Tuning a nanobody against the strands and loops of a lipoprotein

The surface covered by the nanobody on its target, a lipoprotein, combined a patch of aromatic and aliphatic side chains, several acidic residues and a strand with backbone available for hydrogen bonding. All structures and binding outcomes described here came from computation rather than experiment.

Target sequence: MSHLRRTGVISGAALLVLAATACSAGKTTVGELTFRAHDSPVELTYSNTPVQGCHRIRLPRGAAHVENNTLVDVVLYRTLDCRTVEGRDEGTYIPTSSANVTAPDTLPWRSFTVVH

Starting nanobody: QVQLVESGGALVQPGGSLRLSCAASGFISDILGMRWYRQAPGKEREWVAAIYFRRDYKTYEDSVKGRFTISRDDARNTVYLQMNSLKPEDTAVYYCAAMELPGRGRRYASDFFTHWGQGTQVTVSS

The predicted pose of the binder on its target:
Amino acid sequence: MSHLRRTGVISGAALLVLAATACSAGKTTVGELTFRAHDSPVELTYSNTPVQGCHRIRLPRGAAHVENNTLVDVVLYRTLDCRTVEGRDEGTYIPTSSANVTAPDTLPWRSFTVVH
Amino acid sequence: QVQLVESGGALVQPGGSLRLSCAASGFISDILGMRWYRQAPGKEREWVAAIYFRRDYKTYEDSVKGRFTISRDDARNTVYLQMNSLKPEDTAVYYCAAMELPGRGRRYASDFFTHWGQGTQVTVSS
Repeated sequence: MSHLRRTGVISGAALLVLAATACSAGKTTVGELTFRAHDSPVELTYSNTPVQGCHRIRLPRGAAHVENNTLVDVVLYRTLDCRTVEGRDEGTYIPTSSANVTAPDTLPWRSFTVVH
Repeated sequence: QVQLVESGGALVQPGGSLRLSCAASGFISDILGMRWYRQAPGKEREWVAAIYFRRDYKTYEDSVKGRFTISRDDARNTVYLQMNSLKPEDTAVYYCAAMELPGRGRRYASDFFTHWGQGTQVTVSS
């Protein structure tokens, strides 16, 4: 099974344009947030995720399973950009130390924010 | 089991204000948060606002941001929706819903609601 991990802070050498944003958003998550697509053994794990901003779930088919082993709560969205569909999609709140599975007839999760 | 009672709906003029209440009773300590929905005649029920208790996290549907404020009174187990600058398009039956805590460990469910109230009518009309 492949394990795609993001180790790290979104801080890189060529961040002059974004340096202030990266520096000011220095807080990151502690623990692991794990996603898996429906009927797939492939896990996608996030760690040290910035607490600011929208984060994409980089699974081609989106996520049907989530396990939040971080110290923070997260909100999952069915859109790519952490936006709700007008009046319909308020996001899925996933507390720390919990897991969830989408219903079979529900759209998968494709982005998330950190509650902080 | 959780029971929810909405109140505060009324007839108001455009530009007016109302505060809706959602009182929760029963096994309240298991509630993750509460949401407000509304349904106008002939339309689908739509989400309006949510509050999640662990982090006092509040979120709003775009058309009500800046006009509506969700809040909680822990001592009375009551969630409020303060609605200011009301418009005719805010006319609807407003419902609250409780979100049950998923429990420890893993759960088979994508979304969960424990209970819905019976609703309270808000009418914004000259």

Residues are numbered sequentially along each chain, not by an antibody scheme. Each round mutated the template, meaning the best nanobody so far.

Round 1 made L32I in CDR1, where the leucine rested against target Y93 and P95. The predicted effect was inconsequential, and the template was kept. Isoleucine only grazed those residues, while binder Y52 gained packing and a hydrogen bond with target E90, perhaps offsetting the looser fit.

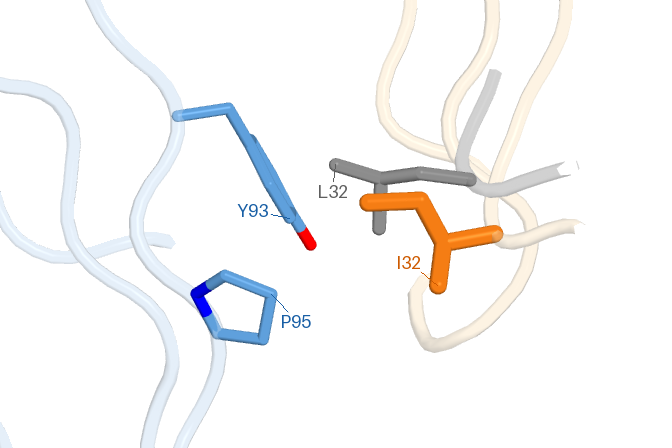
L32I beside target Y93 and P95, with the old side chain gray, the new one orange and target residues blue. Dashes in these pictures mark polar contacts in a single prediction; some don't hold up in repeat predictions, and the text doesn't count them.

Round 2 tried L32P+S110G, replacing the same leucine and a CDR3 serine that hydrogen-bonded to target N100, V101 and A103. In the model, this mutant looked like a long step backward. It had no reliable placement, possibly because proline restricts a backbone and glycine loosens one.

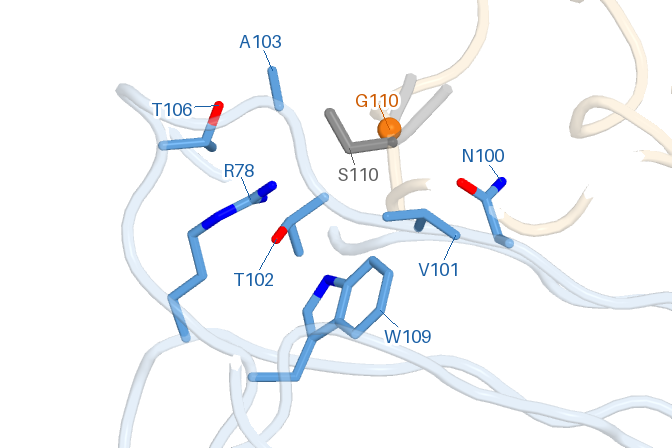
S110G laid onto the earlier pose, near target N100, V101, T102 and A103.

Round 3 made R54K+S110G, changing that serine along with a CDR2 arginine salt-bridged to target D73. This binder was predicted to be far weaker than the template, and its pose was uncertain. The recurrence of S110G cast suspicion on glycine, although it was never tried alone.

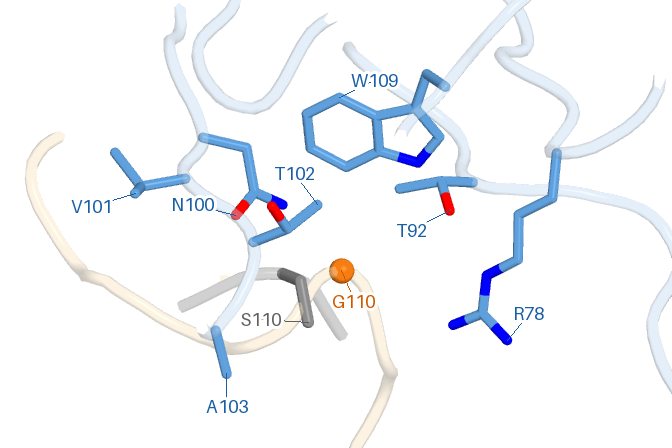
S110G near target N100, V101, T102 and A103.

Round 4 introduced D111I at a CDR3 aspartate without a stable target contact. Relative to the template, it lowered predicted affinity. No dependable pose emerged, and the contacts offered no explanation.

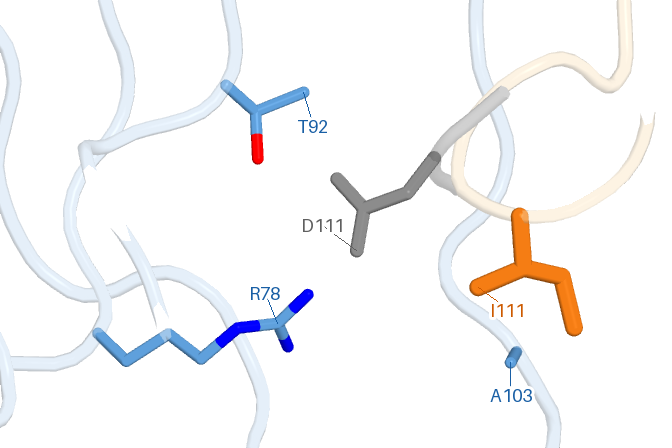
D111I near target R78, T92 and A103.

Round 5 brought L32I+P102R, changing the leucine on target Y93 and P95 and a CDR3 proline with no regular partner. The pair helped predicted binding and became the template. I32 brushed target P95 and R102 made no lasting contact, but binder R106 gained a hydrogen bond to target N69, and binder R107 and A109 formed backbone bonds with target A99. Since L32I alone had been neutral, P102R probably mattered, by itself or with I32, perhaps by reshaping CDR3.

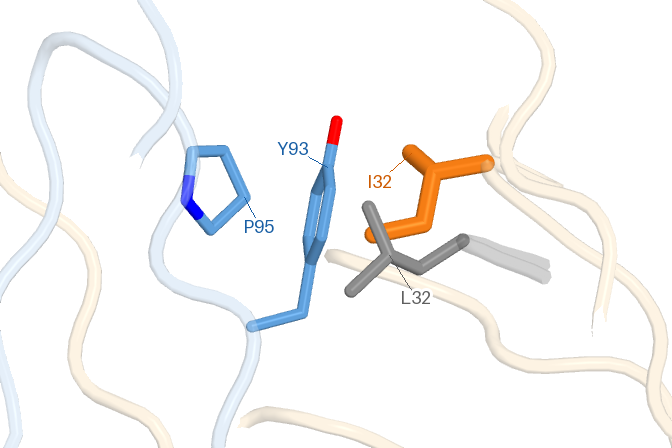
L32I beside target Y93 and P95.

Round 6 made R55I+F112L. R55 in CDR2 lay against target V115, and F112 in CDR3 against target P95. If tested, this variant would be expected to fall behind the template. I55 still met V115, but L112 only skimmed target Y93 and N100, the pose moved, and CDR3 lost hydrogen bonds to target N69 and A99. The missing ring may have unseated the loop, though neither mutation was isolated.

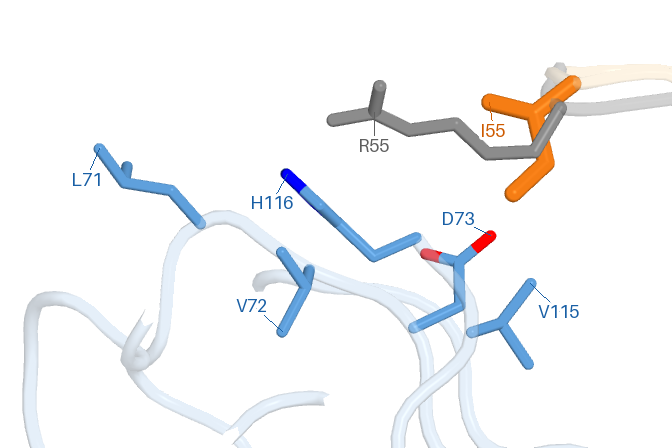
R55I near target L71, D73 and V115.

Round 7 placed T114D in CDR3, where threonine had no persistent target contact. The computed verdict was beneficial, and D114 joined the template. Aspartate made no persistent contact either, and binder R107, Y108 and A109 lost interactions with target A99, so the contacts left the gain unexplained.

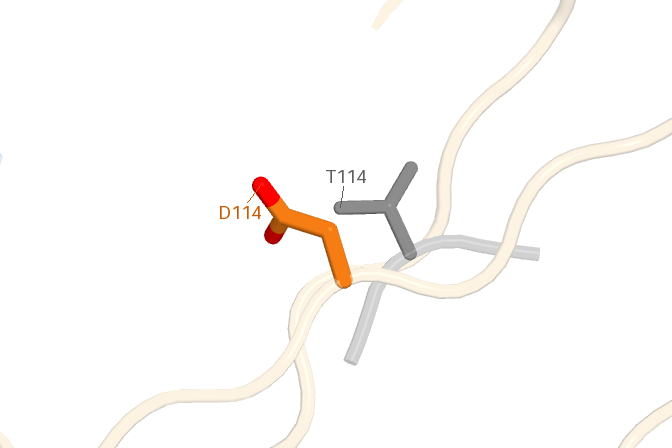
T114D, with no target residue close enough to draw.

Round 8 made Y52D in CDR2, where tyrosine hydrogen-bonded to target E90 and leaned on target Y93. The mutant looked like a severe setback in the prediction and could not be placed reliably. Aspartate removed the ring and would probably repel E90.

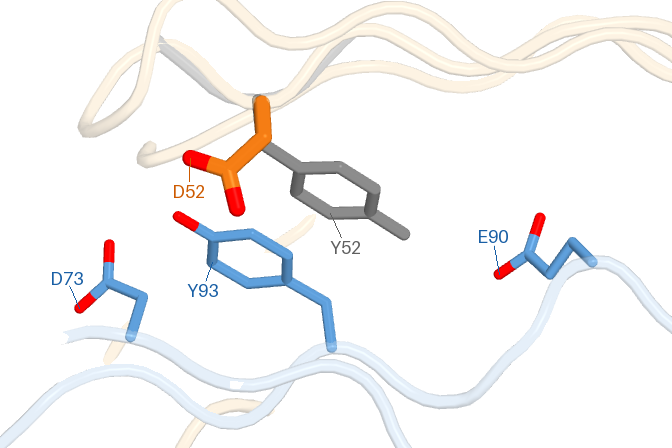
Y52D laid onto the earlier pose, near target D73, E90 and Y93.

Round 9 tried Y52K, replacing the same partner of target E90 and Y93. The resulting binder was modelled as much weaker than the template, with no settled pose. A charge complementary to E90 apparently could not stand in for the tyrosine's ring and hydroxyl.

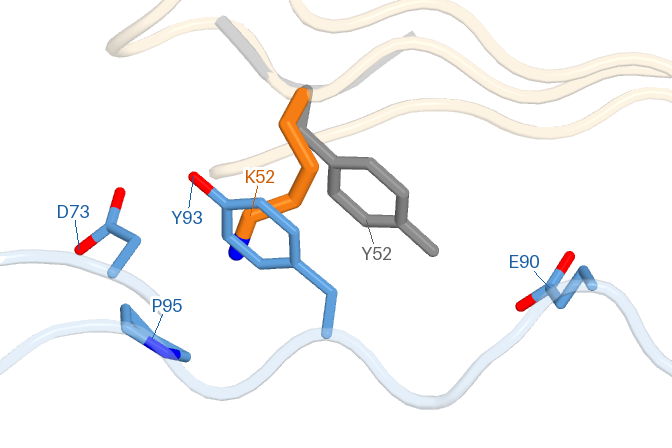
Y52K laid onto the earlier pose, near target D73, E90, Y93 and P95.

Round 10 made E100Q+Y108F in CDR3. Binder E100 had no consistent partner, and Y108 lightly touched target V101. Predicted affinity stayed near that of the template, which was retained. Q100 remained unengaged, while F108 settled against target E67 and N69, a change of neighbors that brought no evident net benefit.

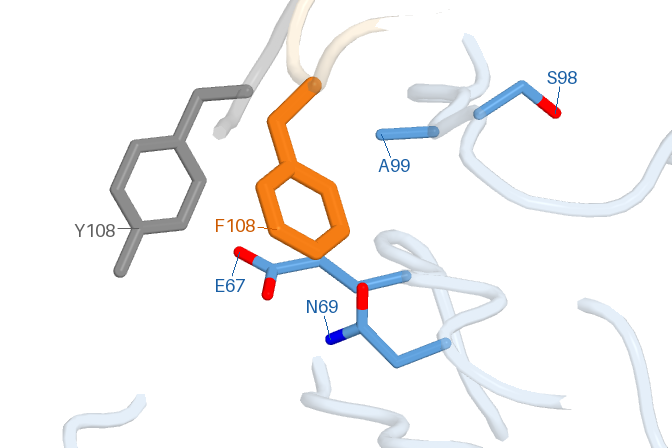
Y108F near target E67, N69, S98 and A99, with the old binder laid onto the new pose.

Round 11 turned to Y108F+F113Y, changing that tyrosine near target V101 and a CDR3 phenylalanine without a stable contact. The pair badly hurt predicted binding. F108 met target E67, and Y113 found no lasting partner. Because Y108F had been tolerated alongside E100Q, F113Y was the likelier cause, though the contacts did not show why.

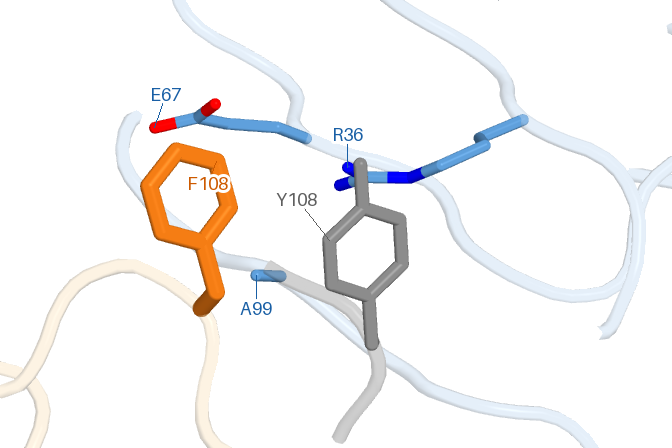
Y108F near target R36, E67 and A99, with the old binder laid onto the new pose.

Round 12 made Y57M+R107N. Y57 in CDR2 covered target V75, Y93 and V115 and hydrogen-bonded to target Y77, whereas R107 in CDR3 no longer held a steady contact. In a test, this variant would be expected to trail the template widely. Its pose was unresolved. Methionine lacks both a flat ring and a hydroxyl, a plausible cause, although R107N may have contributed.

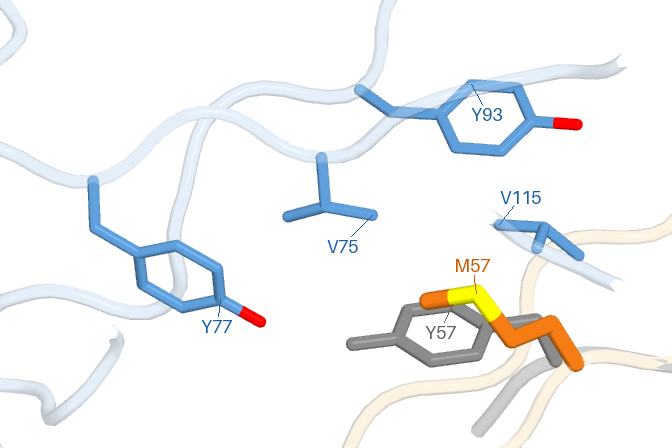
Y57M among target V75, Y77, Y93 and V115.

Round 13 introduced A50Y+S110L. A50 in CDR2 just reached target E90, and S110 hydrogen-bonded to target N100. The computed verdict was strongly detrimental, and no trustworthy pose was found. Either larger side chain might have crowded the interface, and leucine, like glycine earlier, lacked the serine's hydroxyl.

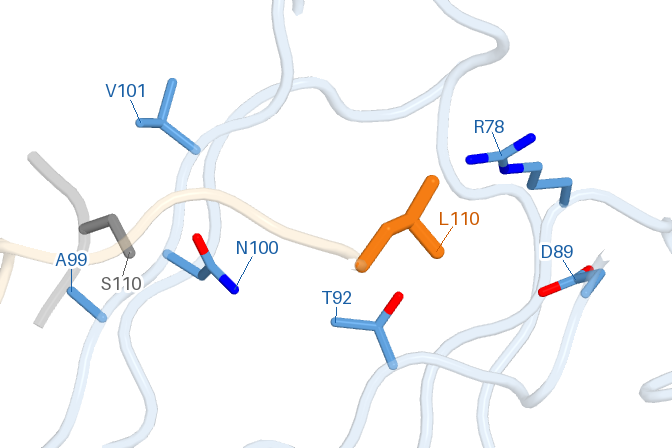
S110L laid onto the earlier pose, near target A99, N100 and V101.

Round 14 made R35D in CDR1, where arginine formed a salt bridge with target E90. The modelled mutant looked like a major step backward and had no convincing placement. Reversing the charge probably turned attraction into repulsion.

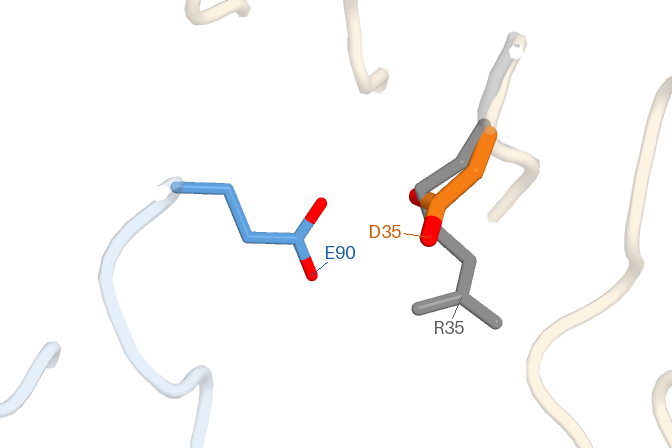
R35D laid onto the earlier pose, beside target E90.

Round 15 tried R35Y at the same salt bridge. This binder was predicted to be far weaker than the template, again without a clear pose. Tyrosine adds no negative charge, which suggested that losing the arginine was damaging in itself.

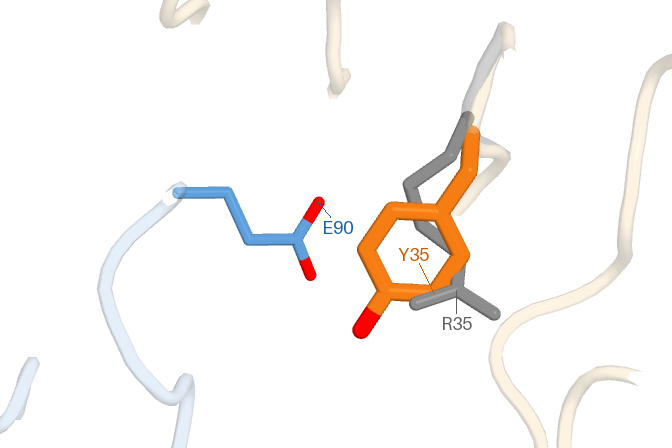
R35Y laid onto the earlier pose, beside target E90.

Round 16 made D111L, at an aspartate that now grazed target A99. Against the template, it sharply lowered predicted affinity and left the pose uncertain. So light a contact hardly explained the loss. With isoleucine also disfavored, aspartate may have supported the shape of CDR3 in a way hydrophobic residues could not.

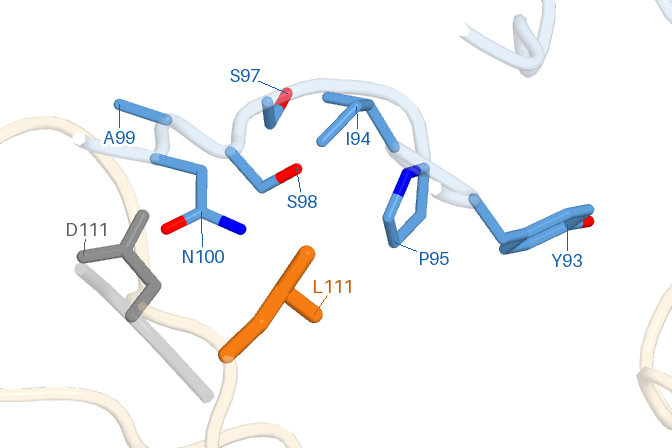
D111L near target Y93, P95, A99 and N100.

Round 17 concerned F53P+Y108F. F53 in CDR2 had no sustained target contact, and Y108 brushed target V101. The pair helped predicted binding and became the template. P53 had no regular partner and F108 only skimmed target A99, so direct contacts did not account for the gain. Proline may have steadied the loop bearing binder Y52, R54 and Y57, but neither mutation was examined alone.

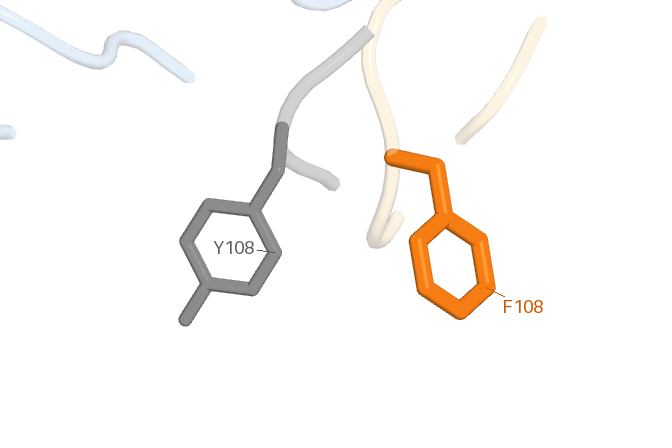
Y108F with the old binder laid onto the new pose and no target residue close enough to draw.

Round 18 made Y52H, where tyrosine lay against target E90 and Y93 and hydrogen-bonded to E90. If tested, it would be expected to finish far behind the template. No reliable pose remained. Histidine is aromatic and can donate a hydrogen bond, but it probably lacked the reach to serve both partners.

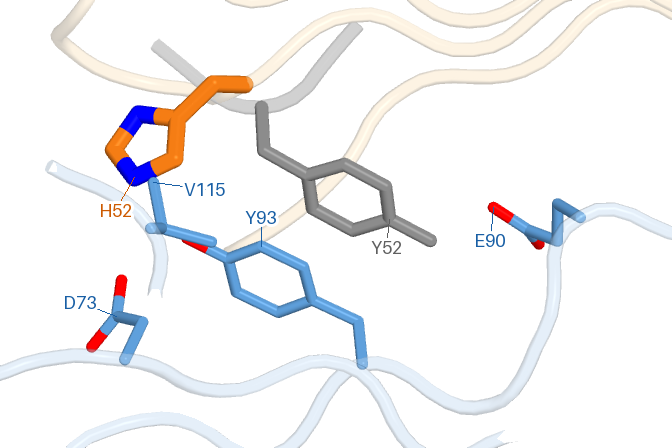
Y52H laid onto the earlier pose, near target D73, E90, Y93 and V115.

The best design was therefore the template from round 17, carrying L32I+F53P+P102R+Y108F+T114D. Its predicted binding was far better than that of the starting nanobody, although its interface was modelled with only moderate confidence.

Final nanobody: QVQLVESGGALVQPGGSLRLSCAASGFISDIIGMRWYRQAPGKEREWVAAIYPRRDYKTYEDSVKGRFTISRDDARNTVYLQMNSLKPEDTAVYYCAAMELRGRGRRFASDFFDHWGQGTQVTVSS

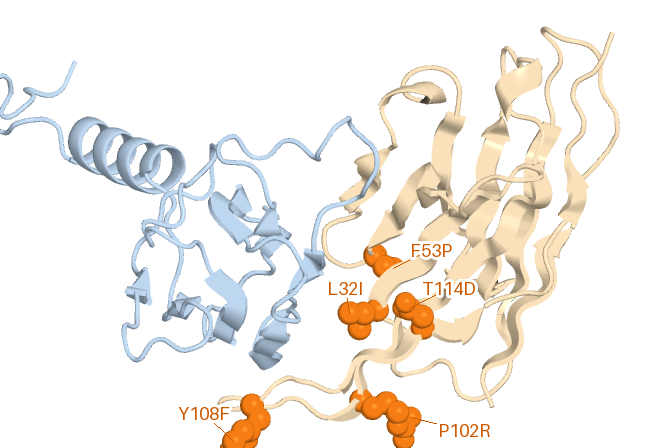
The final complex, with the target pale blue, the binder pale orange and side chains that differ from the start as orange spheres.

For this target, the predictions favored arginines at binder positions 35 and 54, salt-bridged to target E90 and D73, and tyrosines at 52 and 57, the first spanning target E90 and Y93 and the second covering target V75, Y93 and V115. The evidence was firmest for R35 and Y52, which were mutated singly. Around this core, binder W47 lay along the target loop from R88 to E90, the hydrophobic binder residues I32, L101 and F112 gathered on target P95, and the small, polar S110 of the binder hydrogen-bonded to the target strand at A99.

The predictions disfavored every replacement tried for binder R35 and Y52, as well as hydrophobic residues in place of D111 and mutation pairs involving R54, R55, Y57, S110, F112 or F113. They favored preserving the main contacts while varying loop positions that touched the target lightly or not at all.